# Fitting a nanobody to the charged surface of ribosomal protein uL29

How does a binder grip a surface made mostly of charged and polar side chains? Water already satisfies these groups, and acids and bases lie so close together that a charge suited to one may repel its neighbor. That is the problem at this largely helical site on large ribosomal subunit protein uL29 from a Saprospiraceae bacterium.

Target sequence: MGNKEYKEIQSLADADLTEKLAQTQLDLTKTRFDATISGTASPKEIREAKKTIARVQTELRSRELAQMSEGQLAKRSKLRFRRRK

Starting nanobody: QVQLVESGGGLVQAGGSLRLSCAASGFTSSIQIMRWYRQAPGKEREWVAAIFVKSGGTYYADSVKGRFTISRDNAKNTVYLQMNSLKPEDTAVYYCNVRVRVSGYSSEEYWGQGTQVTVSA

Computed backbone of the complex, before any changes:
Amino acid sequence: MGNKEYKEIQSLADADLTEKLAQTQLDLTKTRFDATISGTASPKEIREAKKTIARVQTELRSRELAQMSEGQLAKRSKLRFRRRK
Amino acid sequence: QVQLVESGGGLVQAGGSLRLSCAASGFTSSIQIMRWYRQAPGKEREWVAAIFVKSGGTYYADSVKGRFTISRDNAKNTVYLQMNSLKPEDTAVYYCNVRVRVSGYSSEEYWGQGTQVTVSA
Repeated sequence: MGNKEYKEIQSLADADLTEKLAQTQLDLTKTRFDATISGTASPKEIREAKKTIARVQTELRSRELAQMSEGQLAKRSKLRFRRRK
Repeated sequence: QVQLVESGGGLVQAGGSLRLSCAASGFTSSIQIMRWYRQAPGKEREWVAAIFVKSGGTYYADSVKGRFTISRDNAKNTVYLQMNSLKPEDTAVYYCNVRVRVSGYSSEEYWGQGTQVTVSA
């Protein structure tokens, strides 16, 4: 079963996706800090935040690759092929 | 007390329209995202639409693009879903979902009770 936000994340404009990443990272940092100081465990919140961060980062990277020109992609393939040999 | 109250559901013929409302009350903190989900019998709950409060950005699932419009009334903390060109496949319980910044560093999500939409052929 996928994260309930998966389709939404794929739909967001770059600005909202970037904002979502920043806010989720802040939530995670705060949750970890509070757990350390108070000894209160928040394993579900931490796990869900990590999943969201990973999905957002993957989507942003996928968009970067999709924006690369055909020439840039061809150069990457050629370089990889030569290095294998 | 935090409350989400959905309304506007009902029975409509295919090709018809409905407007759903979700009134959010009892929040002392800023709402970040307002959303609609739906769940048809025997299926998993699926995302339908979202509005990001800060940017005003609106987003839709592929199955509803061009037919549904999400909007909100900032003064009332109310989100709407205008549903046009309804199809039998749109039959489901529709749920309001709200993400709220509870403190400067944490957020919470709230769900409404759902409102039934039934589209007859």

Residues are numbered sequentially along each chain, without an antibody numbering scheme. All structures and binding outcomes here are computed rather than measured. Each trial edits the working design, the best so far, and is compared with it.

## 1. T58A and E109A

The binder's T58, in CDR2, has no lasting target contact. Its E109, in CDR3, forms a salt bridge with target K4 but also lies near the acidic E5. What happens when both become alanine?

Result: The variant is predicted to bind far worse and is dropped. It has no reliable docked position. Losing the K4 salt bridge may matter, but so may a change in CDR2's shape, and the paired edits cannot be separated.

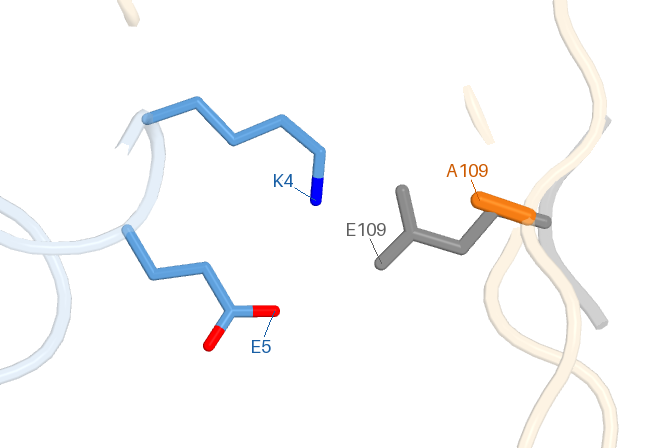
E109A near target K4 and E5, overlaid on the earlier pose, with the old side chain gray, the new one orange and target residues blue. In every panel, a dashed line is a polar contact in that particular model; the text follows the consensus of the predictions, so the two can differ.

## 2. A50V and Y105F

In the binder, A50 of CDR2 grazes target E8, and Y105 of CDR3 rests against L26 and K30. What comes of enlarging the first and removing the second's hydroxyl?

Result: Predicted binding is about the same, so the working design stays. V50 sits against E8 and F105 keeps only K30, while binder R35 and R99 lose their salt bridges to E5. Gains and losses may cancel, and the hydroxyl appears dispensable.

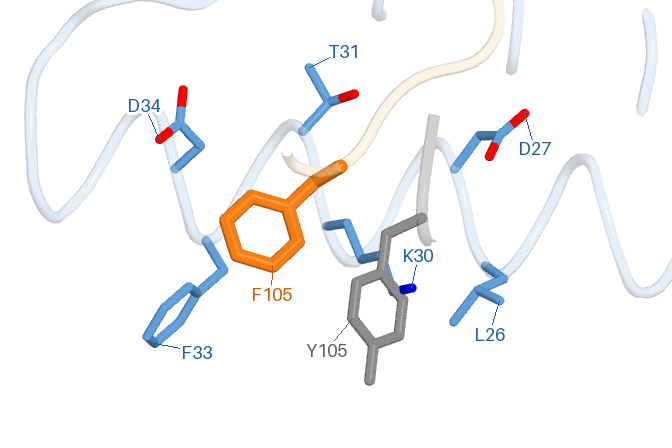
Y105F with target L26, D27, K30, T31, F33 and D34.

## 3. I33A

The binder's I33, in CDR1, only brushes target E8. Can alanine do its job?

Result: This design is expected to be a much weaker binder, with no dependable pose, and is discarded. So faint a contact does not explain the loss. Isoleucine's bulk may support the neighboring binding loops.

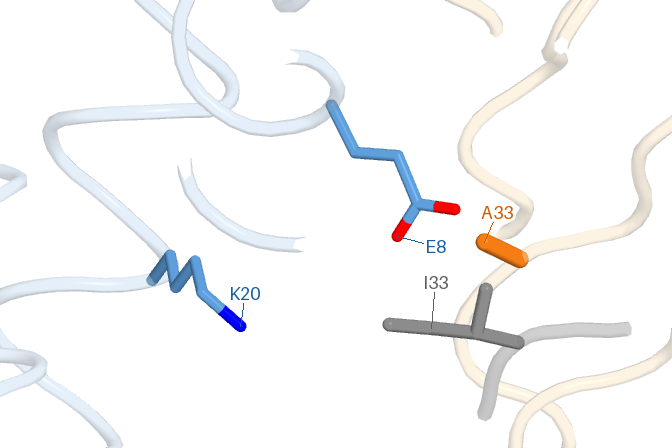
I33A with target E8 and K20.

## 4. Y105K

The binder's Y105 lies against target L26 and K30, near the acidic D27. How does a flexible, positive lysine compare with the ring?

Result: The edit is predicted to make binding far worse and is not kept. No convincing complex emerges. Lysine lacks a flat face to lay against the helix, and its charge may be unwelcome beside K30.

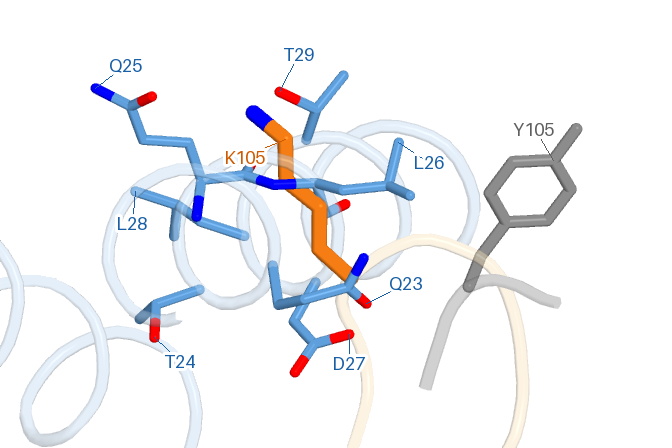
Y105K overlaid on the earlier pose, with target residues Q23 through T29.

## 5. A50G and Y59H

Binder A50 has a marginal contact with target E8. Y59, also in CDR2, covers S11, L12, A13 and D16, hydrogen bonding to D16 and the A13 backbone. What if both side chains shrink?

Result: A much weaker binder is expected, and the pair is set aside. Its placement on the target is uncertain. Histidine may be too short for tyrosine's hydrogen bonds, though glycine could also loosen the strand.

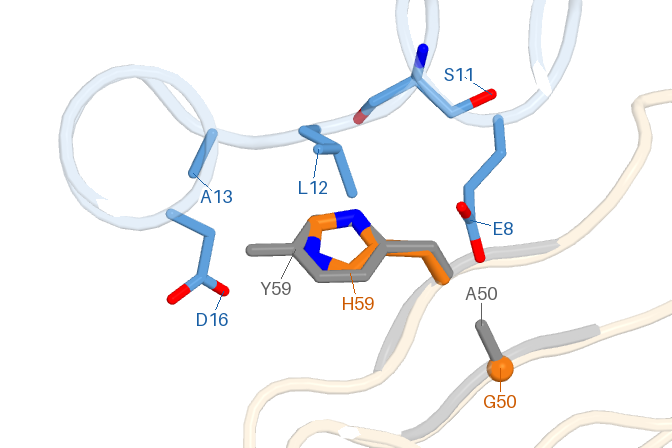
Y59H and A50G overlaid on the earlier pose, with target E8, S11, L12, A13 and D16.

## 6. F52Y and Y105H

The binder's F52, in CDR2, leans on target L12 and D16, while Y105 meets L26 and K30. What follows from adding a hydroxyl to one ring and making the other smaller and more polar?

Result: The variant is predicted to bind better and becomes the working design. Y52 keeps the old contacts, adds packing against E8, and hydrogen bonds to E8 and K20. H105 lies against D27 and K30 and hydrogen bonds to D34, while binder R99 and S107 lose their bonds to D27. A hydroxyl can both donate and accept hydrogen bonds, which plausibly suits the mixed charges around position 52, but either edit could supply the gain.

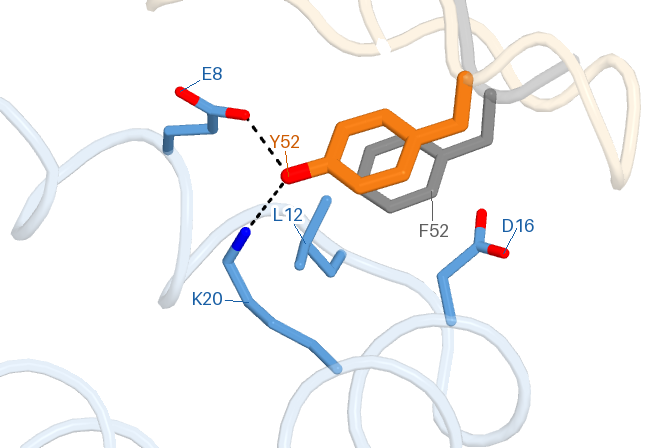
F52Y with target E8, L12, D16 and K20.

## 7. S55R and G57H

In the binder's CDR2, S55 hydrogen bonds to target D16, and G57 just reaches the same residue. How do arginine and histidine fare beside this acid?

Result: Predicted binding is far worse, and both edits are dropped. The model finds no trustworthy arrangement. Although arginine complements the charge of D16, the larger residues may crowd this turn, or the backbone may need glycine's flexibility.

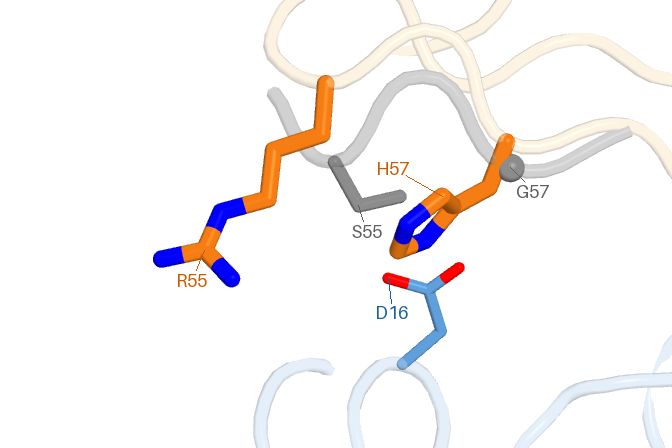
G57H and S55R overlaid on the earlier pose, with target D16.

## 8. Q32L

The binder's Q32, in CDR1, makes no consistent contact with the target. What does a nonpolar leucine do here?

Result: This variant is expected to be a stronger binder, and it takes over as the working design. L32 nestles against target Q23, whose side-chain carbons offer some nonpolar surface. CDR3 also adjusts: R99 regains its salt bridge to D27 as R101 loses its own, H105 makes a backbone hydrogen bond with Q23, and S106 replaces H105 against K30. The benefit probably comes from the new packing, this adjustment, or both.

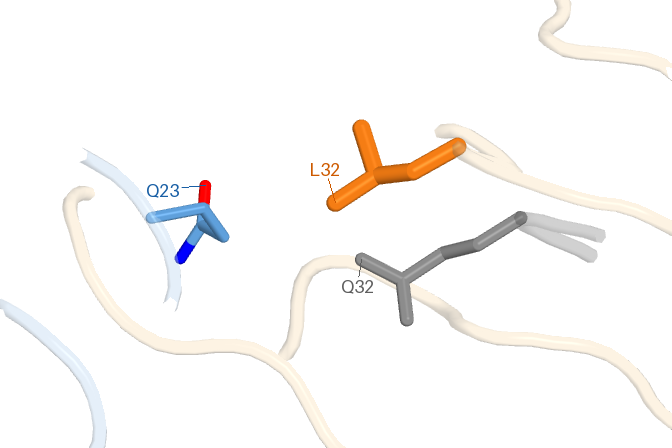
Q32L with target Q23.

## 9. Y59L

Binder Y59 still spans target S11 to A13 and D16, with hydrogen bonds to A13 and D16. Is leucine's hydrophobic bulk enough?

Result: The design is predicted to bind much worse and is not retained. It lacks a credible binding position. Leucine has neither a broad ring nor a hydrogen-bonding tip, and this patch probably rewards that combination.

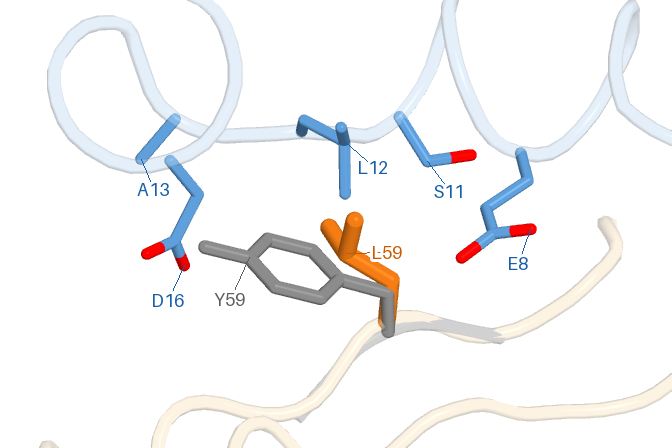
Y59L overlaid on the earlier pose, with target E8, S11, L12, A13 and D16.

## 10. H105Y

The binder's H105 now engages target Q23 through a backbone hydrogen bond. Does restoring tyrosine matter?

Result: Expected binding is essentially unchanged, and H105 stays. Y105 makes the same backbone bond, so either ring seems to serve. This hints that F52Y drove the gain in trial 6, although L32 has since changed the setting.

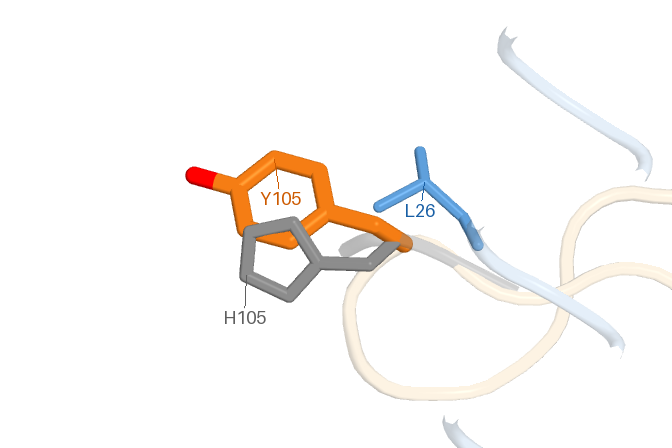
H105Y with target L26.

## 11. K54A

Binder K54, in CDR2, began in a salt bridge with target E19 but now only skims it. What does removing the charge do?

Result: The variant is predicted to bind about as well, leaving the working design as it is. A54 has no lasting contact. Elsewhere, binder W111 meets K4 and R101 loses its hydrogen bond to Q23. The lysine probably contributes little in this pose.

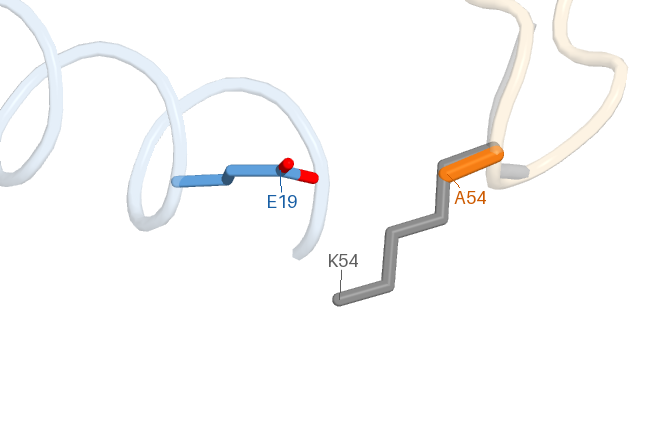
K54A with target E19.

## 12. L32H and S106Q

The binder's L32 rests on target Q23, and S106 of CDR3 on K30. What is the effect of a polar ring at the first position and a longer amide at the second?

Result: A far weaker binder is expected, so neither edit is kept. The pose shifts, placing H32 against S11 and leaving Q106 without a stable partner. Binder Y37 loses K4, and S107 loses its Q23 contact and backbone bond to D27. Either edit could have disturbed the fit along the helix.

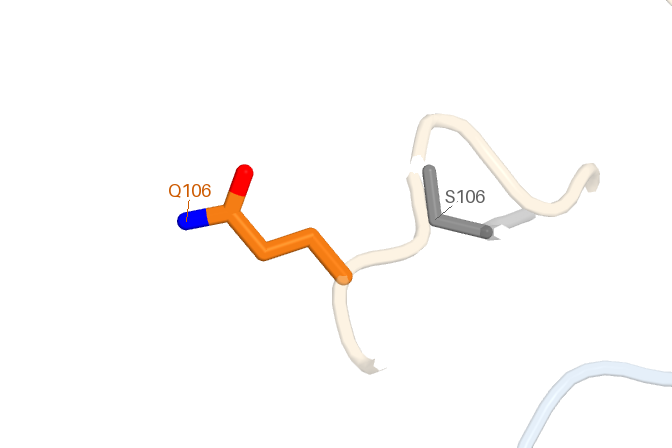
S106Q, with the earlier binder overlaid on the variant's pose and no target residue near enough to draw.

## 13. Y59S

Binder Y59 brings both a ring and a hydroxyl to target S11, L12, A13 and D16. Can serine's hydroxyl stand in for it?

Result: Binding is predicted to be far worse, with no well-defined complex, and Y59 remains. Serine probably cannot reach the same partners or cover the patch. Taken with Y59L, this suggests that neither bulk nor a hydroxyl suffices alone.

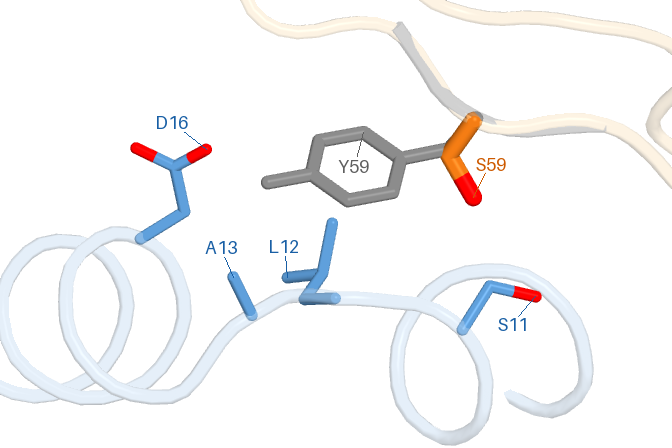
Y59S overlaid on the earlier pose, with target S11, L12, A13 and D16.

## 14. R101K and E109P

In the binder's CDR3, R101 hydrogen bonds to target Q23, while E109 no longer holds a regular contact. How does the loop respond to lysine and proline?

Result: The variant is expected to be a much weaker binder and is dropped. It cannot be placed reliably. Proline may distort the loop, or lysine may not reproduce arginine's hydrogen-bond geometry. Both unfavorable trials involving E109 include a second edit, so its own role is unresolved.

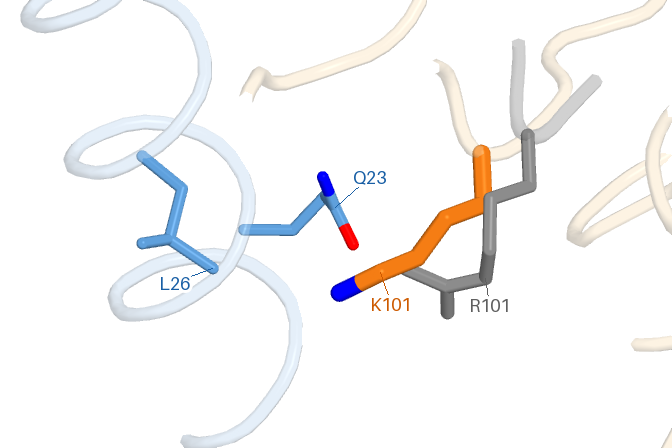
R101K overlaid on the earlier pose, with target Q23 and L26.

## 15. Y52H

The binder's Y52 hydrogen bonds to target E8 and lies against E8, L12 and D16. Is another polar ring equivalent?

Result: Histidine is predicted to bind far worse here and is not adopted. No dependable pose appears. Since phenylalanine supports docking without a hydroxyl, the likely requirement is a larger, more hydrophobic ring against L12.

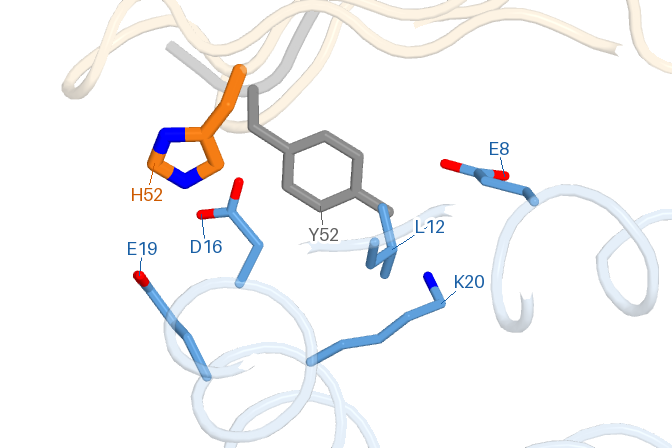
Y52H overlaid on the earlier pose, with target E8, L12, D16, E19 and K20.

## 16. H105Y and S106D

Binder H105 has its backbone bond with target Q23, and S106 touches K30. What happens with tyrosine at 105 and an acid facing that lysine?

Result: The pair is predicted to bind worse, and the working design stands. Y105 lies against L26, and D106 touches K30 without forming a salt bridge. Binder R101 and S107 lose contacts with Q23, and Y37 loses K4. Because H105Y alone makes little difference, S106D is the likely cause, perhaps through repulsion from nearby D27.

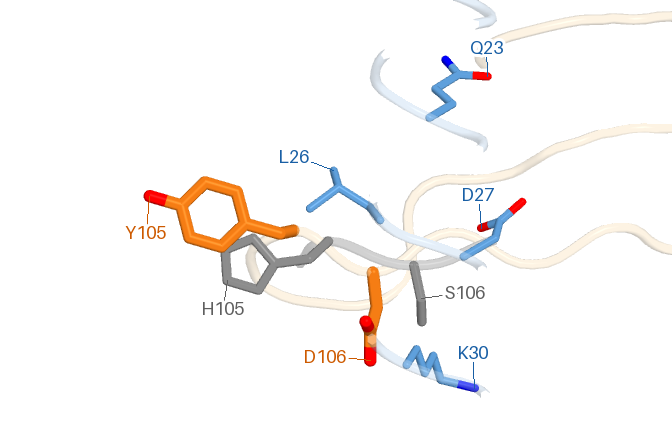
S106D and H105Y with target Q23, L26, D27 and K30.

## What this target wants from a binder

The best design carries Q32L, F52Y and Y105H. It is predicted to bind far better than the starting nanobody, with moderate confidence in the modelled interface.

Final sequence: QVQLVESGGGLVQAGGSLRLSCAASGFTSSILIMRWYRQAPGKEREWVAAIYVKSGGTYYADSVKGRFTISRDNAKNTVYLQMNSLKPEDTAVYYCNVRVRVSGHSSEEYWGQGTQVTVSA

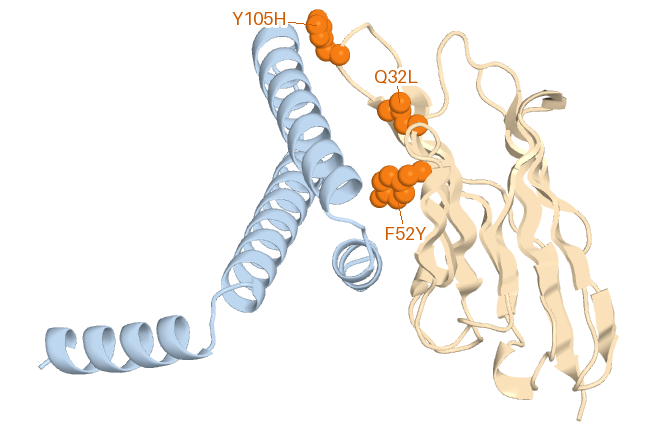
The whole final complex, with the target pale blue, the binder pale orange and the side chains that differ from the start as orange spheres.

Around target E8 to D16, the predictions favor large aromatic rings with hydrogen-bonding tips: tyrosine at binder positions 52 and 59. Binder W47 and Y37 extend this aromatic surface toward K7 and K4, while S55 hydrogen bonds to D16. Binder R35 pairs with E5 and E8, and R99 with D27, though neither arginine is edited in these trials.

Along the helix bearing target Q23, D27 and K30, the predictions favor leucine at binder position 32 and a ring at 105, where histidine and tyrosine do about equally well. R101, S106 and S107 complete this contact. I33 is worth keeping despite its slight contact, whereas K54 appears dispensable.

The predictions argue against smaller side chains at 33, 52 and 59, lysine at 105, probably aspartate at 106, and enlarging 55 and 57 together. On this charged surface, they favor well-fitted packing and hydrogen bonds over simply placing an opposite charge nearby.